A minibinder against queuine tRNA-ribosyltransferase

The target is queuine tRNA-ribosyltransferase from Bacillota, an enzyme that exchanges a base in the anticodon of certain tRNAs. The sequence used here may represent a single domain.

Target sequence: MESAKFLADLDMTGYGIGGLSVGEPKPIKYEMLETLMPHMPTDRPRYLMGVGSPDCLVEGAIRGVDMFDCVLQTRIARNGLALTGRGKRMLRNATFEHDFTVIEEGCDCYACRNGFTRAYLRHLVKCKEILASQLITLHNLRFSLRLMEQVRSAIEEDRLLTFRNELAAQGAFD

The starting design, a minibinder of 68 residues: GVFVEATGNMFLIRAEDGGGRPRPFLALENEPAVIDALLEIFAVMDLSEEDKREAREALERMREELEQ

Computed backbone of the complex, before any changes:
Amino acid sequence: MESAKFLADLDMTGYGIGGLSVGEPKPIKYEMLETLMPHMPTDRPRYLMGVGSPDCLVEGAIRGVDMFDCVLQTRIARNGLALTGRGKRMLRNATFEHDFTVIEEGCDCYACRNGFTRAYLRHLVKCKEILASQLITLHNLRFSLRLMEQVRSAIEEDRLLTFRNELAAQGAFD
Amino acid sequence: GVFVEATGNMFLIRAEDGGGRPRPFLALENEPAVIDALLEIFAVMDLSEEDKREAREALERMREELEQ
């Protein structure tokens, strides 16, 4: 309660929720959101700072968060981490050395659409080529936008919890 | 559709307001790498030509302001 009211201050865009991502386990963070959200003002968007993972976006939306401050998409891309509907892919890992598939089949981002393979991106990441960061950033941003489209659709169809469970079952949060 | 709005050091990617229910959206860093990526993404997304034009213009305006 008190932290939420303190953090819901002079932001002209809406009310920011900070301080929840300073190392606590995710179940604790989500429990704090459940406690906090019913007591926050609703006359402006309430946004969660310091997030970007698929589970945080979906679990935050379930708990009523209106907006997500996603500052991590470029940062994780620079380290070779790609987001997919079946889990994260740290492209530096040796398991991708001979993986000649795209980051995510069916994705319309520039990298996936043009056939940049996980193996090729891995090579670029290990060589510290800026092209790797650019291509993975393109994918991670497109993925996050698509996920938010799906979350909004699930809210409209009153099936957000079902959607969350489907994502979990397919490994999207791994 | 989808539209872009600048605010401070961030910009918002918002869904069309279709009935007053809160609809979750992303706030992304207002930095050149994000702007350039979004310009590419919106050019190929399944959006009306008007939505694509408005998104492009907003992103180009943000990029110009950031470079000043």

The site on the target combines a short strand, M67 to D69, with helices that present the nonpolar L138, L141, L145 and M148 and the charged R113, R142, R152 and E156. The binder pairs its third strand with the target's strand and lays its helix against the helical surface. All structures and binding outcomes described here are computed, and none comes from an experiment. Every mutation is in the binder, and each mutant is made from the best design so far.

Applied to the starting design, E29R/A37M/E40Q is predicted to be highly detrimental to binding. Originally, binder E29 touches target V71, binder A37 rests on target L138, and binder E40 lies against target Y110 and L138 while forming a salt bridge with R113. The mutant cannot be placed reliably on the target. A reversed charge, added bulk and a lost ion pair could each contribute, and none is kept.

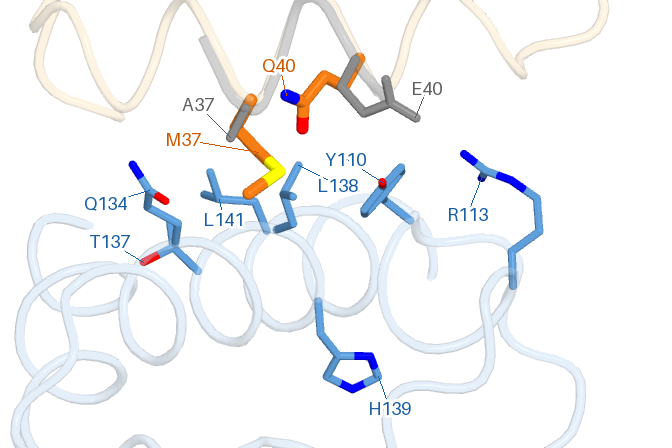
A37M and E40Q laid onto the earlier pose, with old side chains in gray, new ones in orange and target residues, including Y110, R113 and L138, in blue. In every panel, a dashed line is a polar contact in that particular model; the description keeps to bonds found in a majority of the models.

E31D, compared with the starting design, is predicted to preserve affinity. Binder E31 sits in a loop and only grazes target T74. The shorter aspartate keeps the charge but has no lasting contact, and binder M10 also leaves target D69. Neither loss seems to matter much, and the starting design stays.

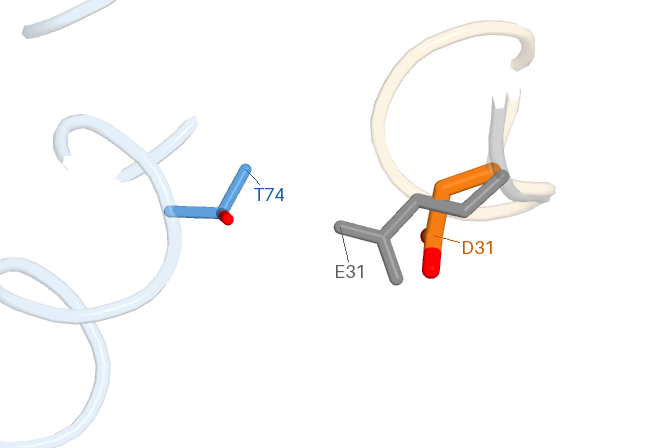
E31D beside target T74.

The P24Q mutant is, by prediction, probably a neutral change. The binder's loop proline packs against target A61 and I155 and makes a backbone hydrogen bond to R152. Glutamine instead pairs its backbone with target D66 and lies against M148, R152 and I155. With other contacts both gained and lost elsewhere, the exchange appears even, and it is not adopted.

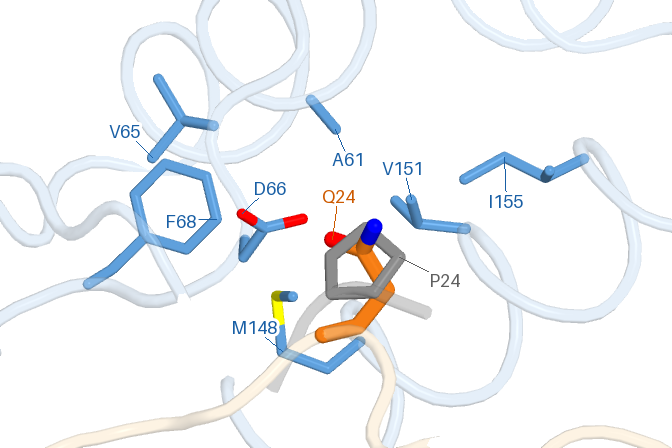
P24Q among target A61, D66, M148 and I155.

Applied to this binder, M10R/F25Q is predicted to be beneficial. On the binder's second strand, arginine keeps methionine's contact with target D69 and adds a salt bridge to it. On the third strand, glutamine gives up phenylalanine's packing against target M67 but retains the backbone hydrogen bonds to D66 and F68. The ion pair is a plausible source of the gain, although neither mutation is tested alone. This becomes the best design so far.

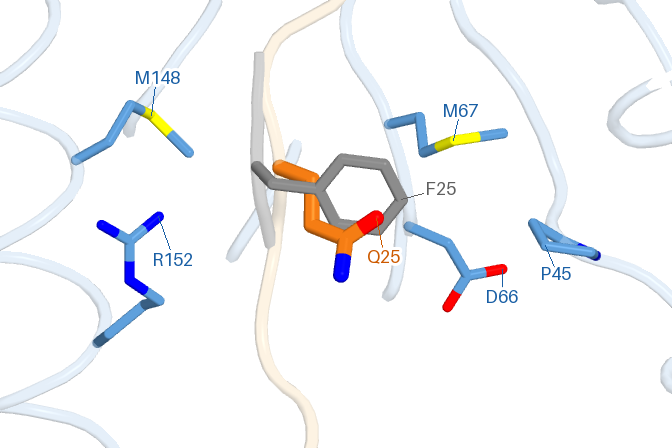
F25Q with target P45, D66 and M67.

E31Q/A37E/I41A, compared with that design, is predicted to reduce affinity sharply. In the parent, binder E31 hydrogen bonds to target T74, binder A37 meets target L138, and binder I41 spans target L138, L141 and R142. No dependable complex emerges for the mutant. Placing a charge beside a leucine while cutting back a nonpolar side chain may undermine the helix contact, but the effects cannot be separated.

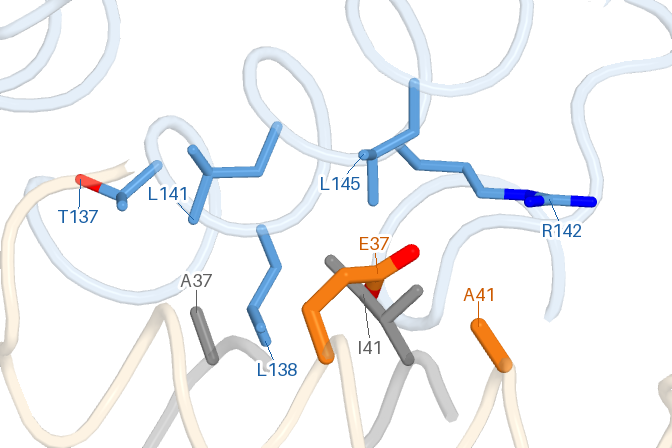
A37E and I41A with target L138, L141 and R142.

The single mutant A37H is probably a far worse binder, according to the prediction. Alanine offers only a methyl group to target L138, and with histidine in its place the model finds no convincing binding arrangement. The likely reason is that the binder's helix approaches too closely here to accommodate a larger, more polar ring.

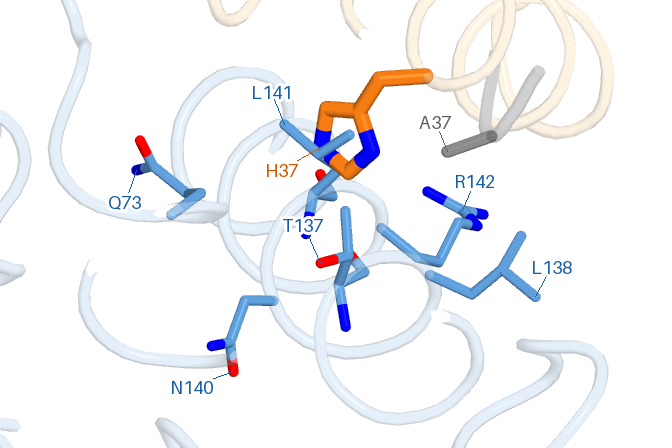
A37H laid onto the earlier pose, near target T137, L138 and L141.

Applied to the same parent, Q25V/I41P/V44L is predicted to be very harmful to binding. Binder Q25 had paired with the target's strand, I41 had covered target L138, L141 and R142, and binder V44 had touched target R113. The mutant's position is uncertain. Proline is a natural suspect, since it lacks the amide hydrogen that a helix needs, though the other mutations may share the blame.

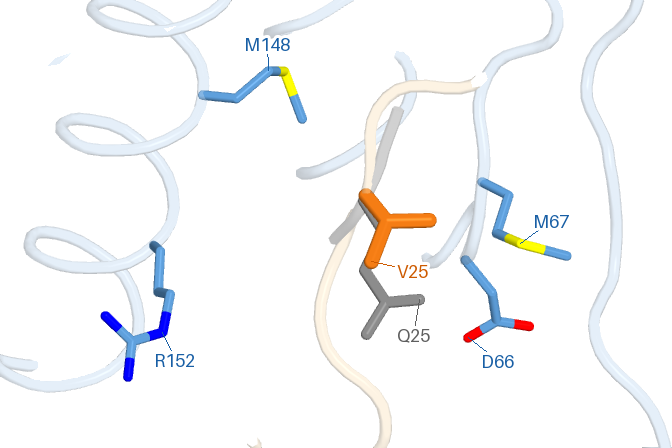
Q25V with target D66, M67, M148 and R152.

L26F/I41V, compared with the best design so far, is predicted to lower affinity greatly. Binder L26 fits among target L57, S144, L145 and M148, while binder I41 covers the neighboring leucines. Both replacements are nonpolar, yet the mutant has no well-defined place on the target. Shape therefore seems to matter: phenylalanine may crowd its site, valine may leave a gap, or both.

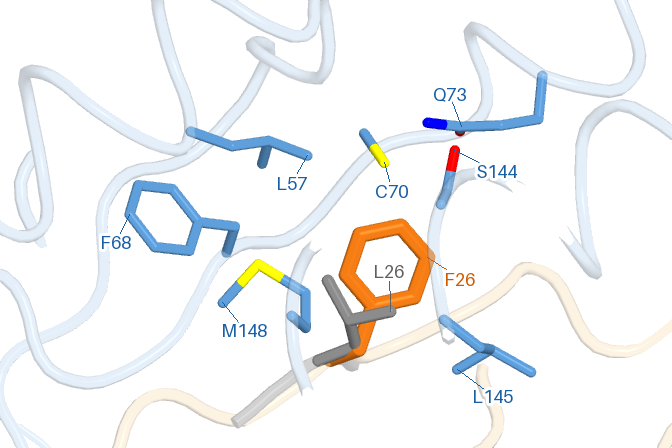
L26F among target L57, S144, L145 and M148.

For R10A/R23L/Q25F, the prediction points to a better binder. Binder A10 gives up the salt bridge to target D69 and touches F6 instead. In the binder's loop, R23 had paired with target E156 but also lay near the like charge of R152; leucine packs against both without that repulsion. Binder F25 keeps the strand pairing and adds packing against target P45, D66 and M67.

Elsewhere, binder N9 gains contacts with target K5 and D9, while binder L12, E29 and E31 loosen their hold on target M67, V71 and T74, respectively. Better packing appears to outweigh the lost salt bridges, though no one mutation can be credited. All three are carried forward.

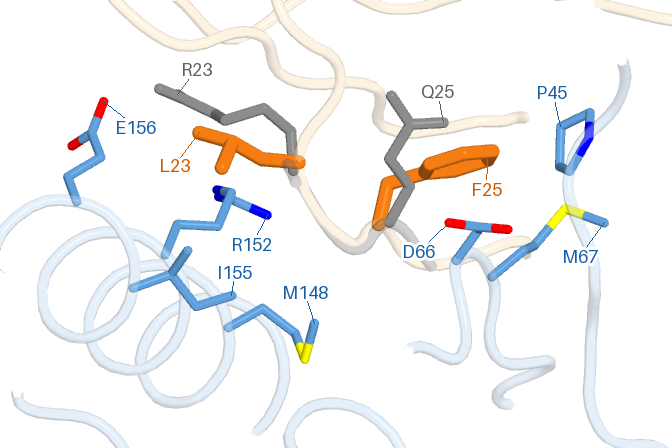
Q25F and R23L with target P45, M67, R152 and E156.

Applied to this new parent, L12I/P24W/V44T is predicted to be strongly detrimental. At binder position 24, tryptophan exchanges proline's contact with target I155 and backbone bond to R152 for packing on L145, M148 and R152 and a hydrogen bond to the M148 backbone. Binder I12 meets target M67 more firmly than leucine did, and binder T44, like valine, only brushes target R113. Binder N9 loses its contacts, suggesting that the new packing comes at a cost to the overall fit.

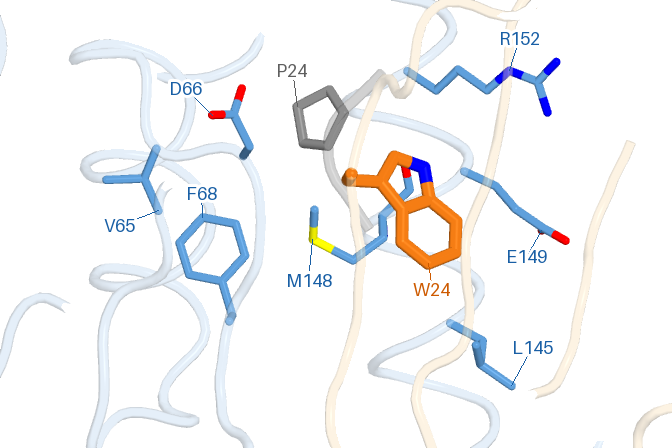
P24W with target L145, M148 and R152.

I13Q, compared with the best design so far, is predicted to reduce affinity. Isoleucine on the binder's second strand rests against target L145, whereas glutamine finds no stable partner. The binder shifts: its N9 leaves target K5 and D9, its F11 reaches target R44 and P45, and its R21 approaches the like charge of target R46. The nonpolar contact apparently helps hold the binder in position.

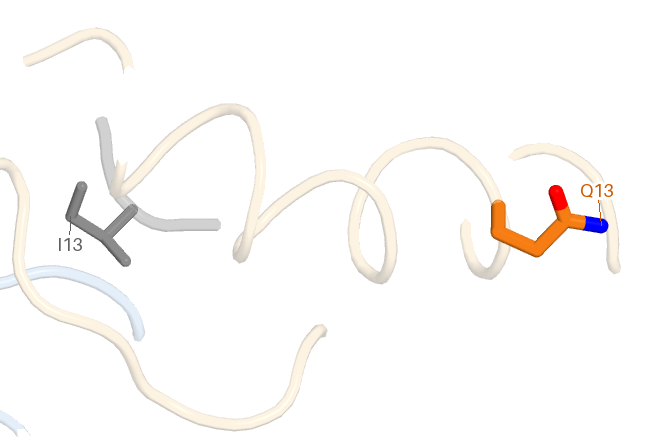
I13Q with the old binder laid onto the new pose and no target residue close enough to be drawn.

V44T on its own is modelled as probably neutral. Valine in the binder's helix only skims target D108 and R113. The similarly sized threonine settles against R113, and binder M45 gains a contact with target R142. This peripheral position seems to tolerate a hydroxyl group, so V44T is unlikely to explain the earlier triple mutant's loss. Valine is retained.

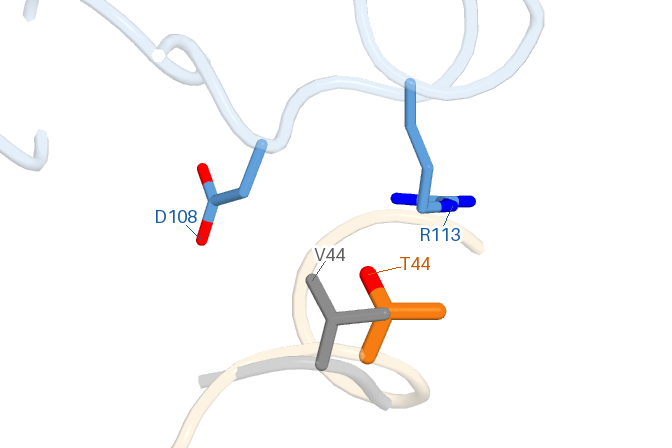
V44T beside target D108 and R113.

Applied to the best design so far, D17Q/V34A/A37R is predicted to impair binding severely. Binder D17 had lain against the like-charged target E156, binder V34 had lightly touched target T74 and L141, and binder A37 had met target L138. The mutant yields no trustworthy complex. Any relief of repulsion at position 17 is insufficient, and the histidine result makes the bulky arginine at 37 a likely cause.

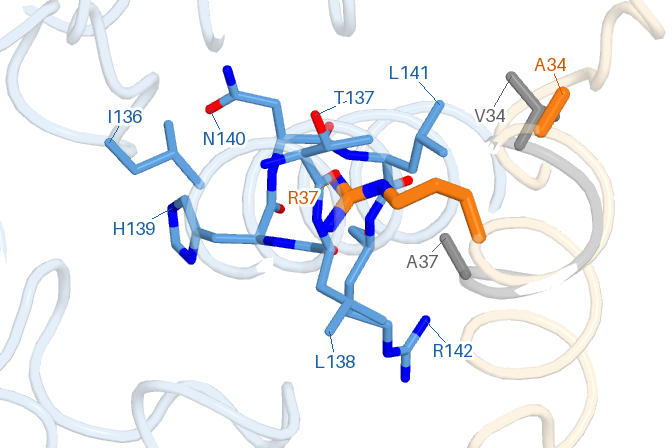
A37R and V34A laid onto the earlier pose, near target L138, L141 and R142.

P24W alone is predicted to reduce affinity by a wide margin. Tryptophan spreads across target M148, V151, R152 and I155, but proline's backbone bond to R152 is gone. Binder L12 and E29 gain contacts, while binder N9, A15 and L26 lose packing against target D9, R152 and S144, respectively. Since glutamine was tolerated in the starting design, the large ring is a likelier problem than the absence of proline.

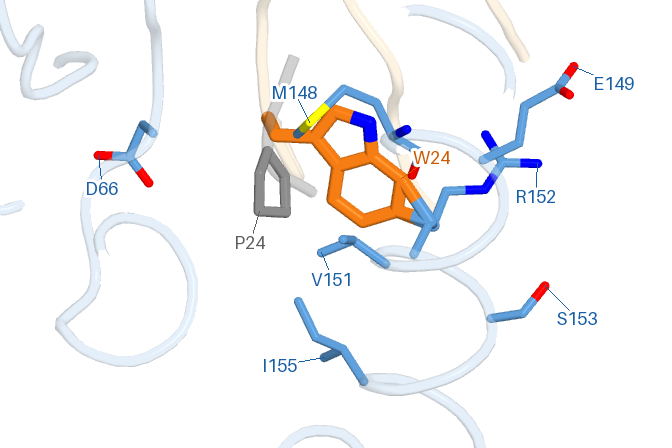
P24W with target M148, V151, R152 and I155.

The I13D/G18A/E31Y mutant is, on the computed evidence, probably a much worse binder. The parent's I13 packs against target L145, while its loop residues G18 and E31 scarcely reach target E156 and T74. The mutant cannot be positioned with confidence. A carboxylate would suit the leucine poorly, in keeping with I13Q, but the loop mutations may also contribute.

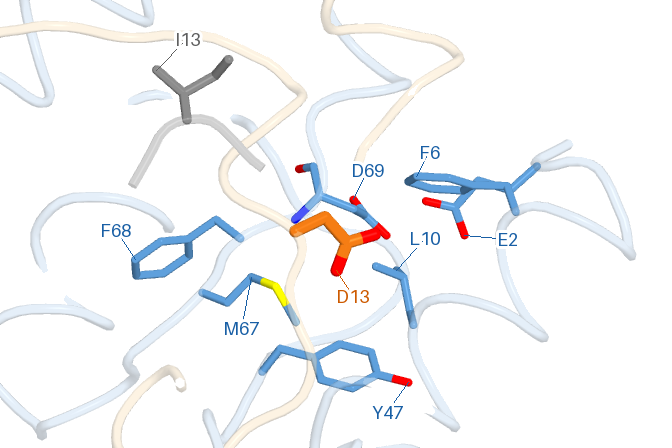
I13D laid onto the earlier pose, with target residues including F6, L10, M67 and D69.

Applied to the same design, L23V/E29R/A37F is predicted to be highly unfavorable. Beforehand, binder L23 lies on target R152 and E156, binder E29 hydrogen bonds to target S3 and touches F6, and binder A37 sits against target L138. Afterward, no reliable arrangement is found. Bulk at position 37 again accompanies a large loss, so little can be concluded about the other two mutations.

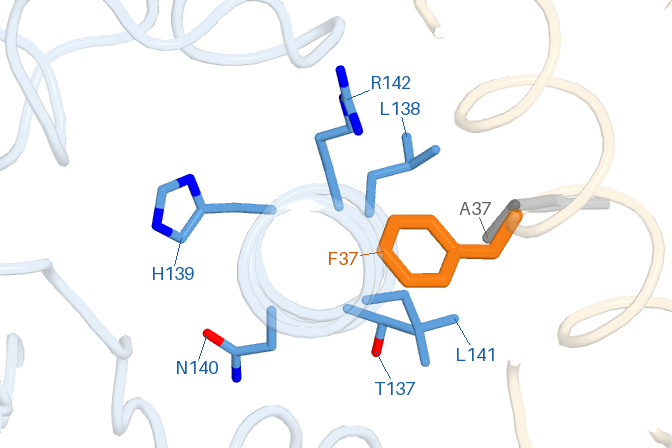
A37F laid onto the earlier pose, near target T137, L138 and L141.

E31L, compared with the best design so far, is predicted to weaken binding greatly. Binder E31 makes only glancing contact with target T74, yet the leucine mutant has no credible docked position. The contacts do not explain this. Because aspartate was tolerated earlier, the loop may prefer an acidic or polar residue for its own conformation.

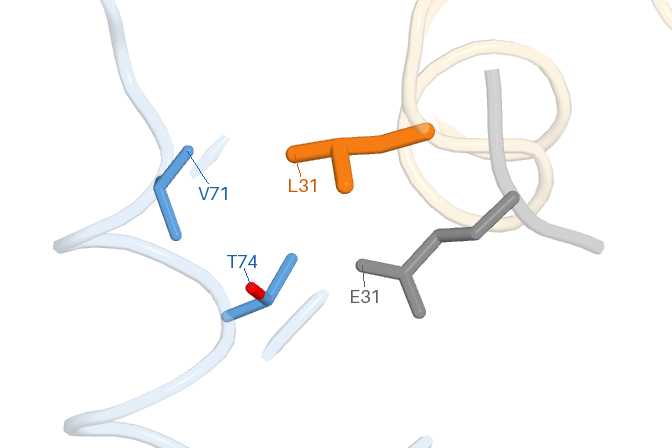
E31L laid onto the earlier pose, beside target V71 and T74.

N30L is expected to give a better binder. Neither asparagine nor leucine at this loop position makes a persistent contact with the target, so the effect is presumably indirect. Neighboring binder E29 gains a hydrogen bond to the backbone of target S3, and binder P24 gains packing against target A61, while binder N9 and E40 lose packing against target D9 and Y110. The mutation is kept.

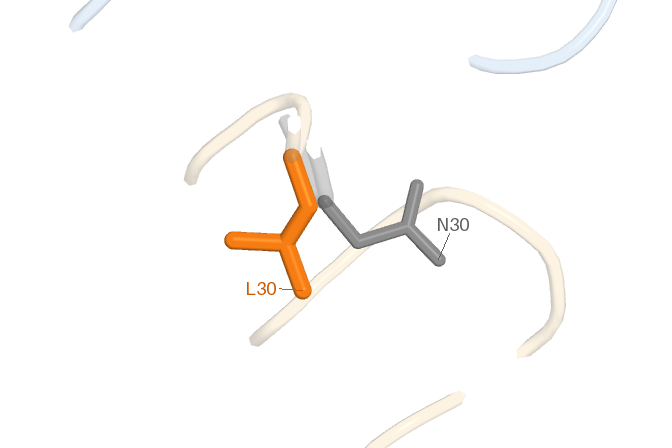
N30L, with no target residue close enough to be drawn.

This mutant is the best design overall and is predicted to bind far better than the start. Its net changes are M10A/R23L/N30L, position 25 having returned to phenylalanine.

Final sequence: GVFVEATGNAFLIRAEDGGGRPLPFLALELEPAVIDALLEIFAVMDLSEEDKREAREALERMREELEQ

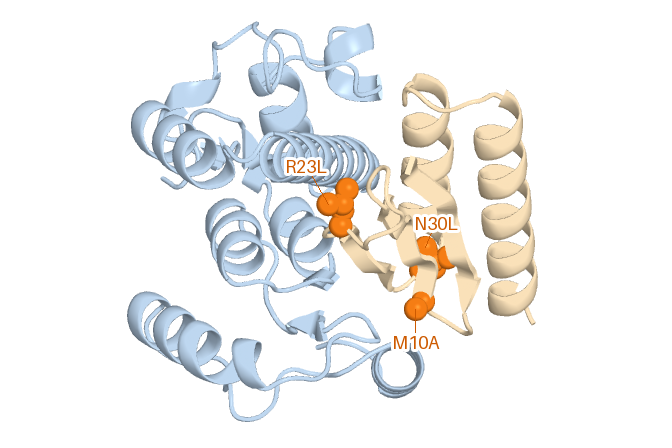
The whole final complex, with the target in pale blue, the binder in pale orange and the side chains that differ from the start as orange spheres.

The predictions favor a binder that extends the target's strand and fits closely against its nonpolar helical surface. Binder F25 and A27 supply backbone hydrogen bonds to target D66, F68 and C70. Medium-sized aliphatic side chains, binder I13, L26 and I41, converge on target L145. On the binder's helix, a small A37 meets target L138, and an acidic E40 pairs with target R113. Alanine at binder position 10, leucine at 23 and phenylalanine at 25 are favored as a set, and leucine at 30 helps without a steady contact of its own.

The predictions tolerate glutamine at binder position 24, aspartate at 31 and threonine at 44, each in the design where it was tried. They argue against enlarging A37, making I13 polar, or placing tryptophan at 24 or leucine at 31. On the weaker evidence of combined mutations, they also favor leaving the shapes of binder L26 and I41 as they are.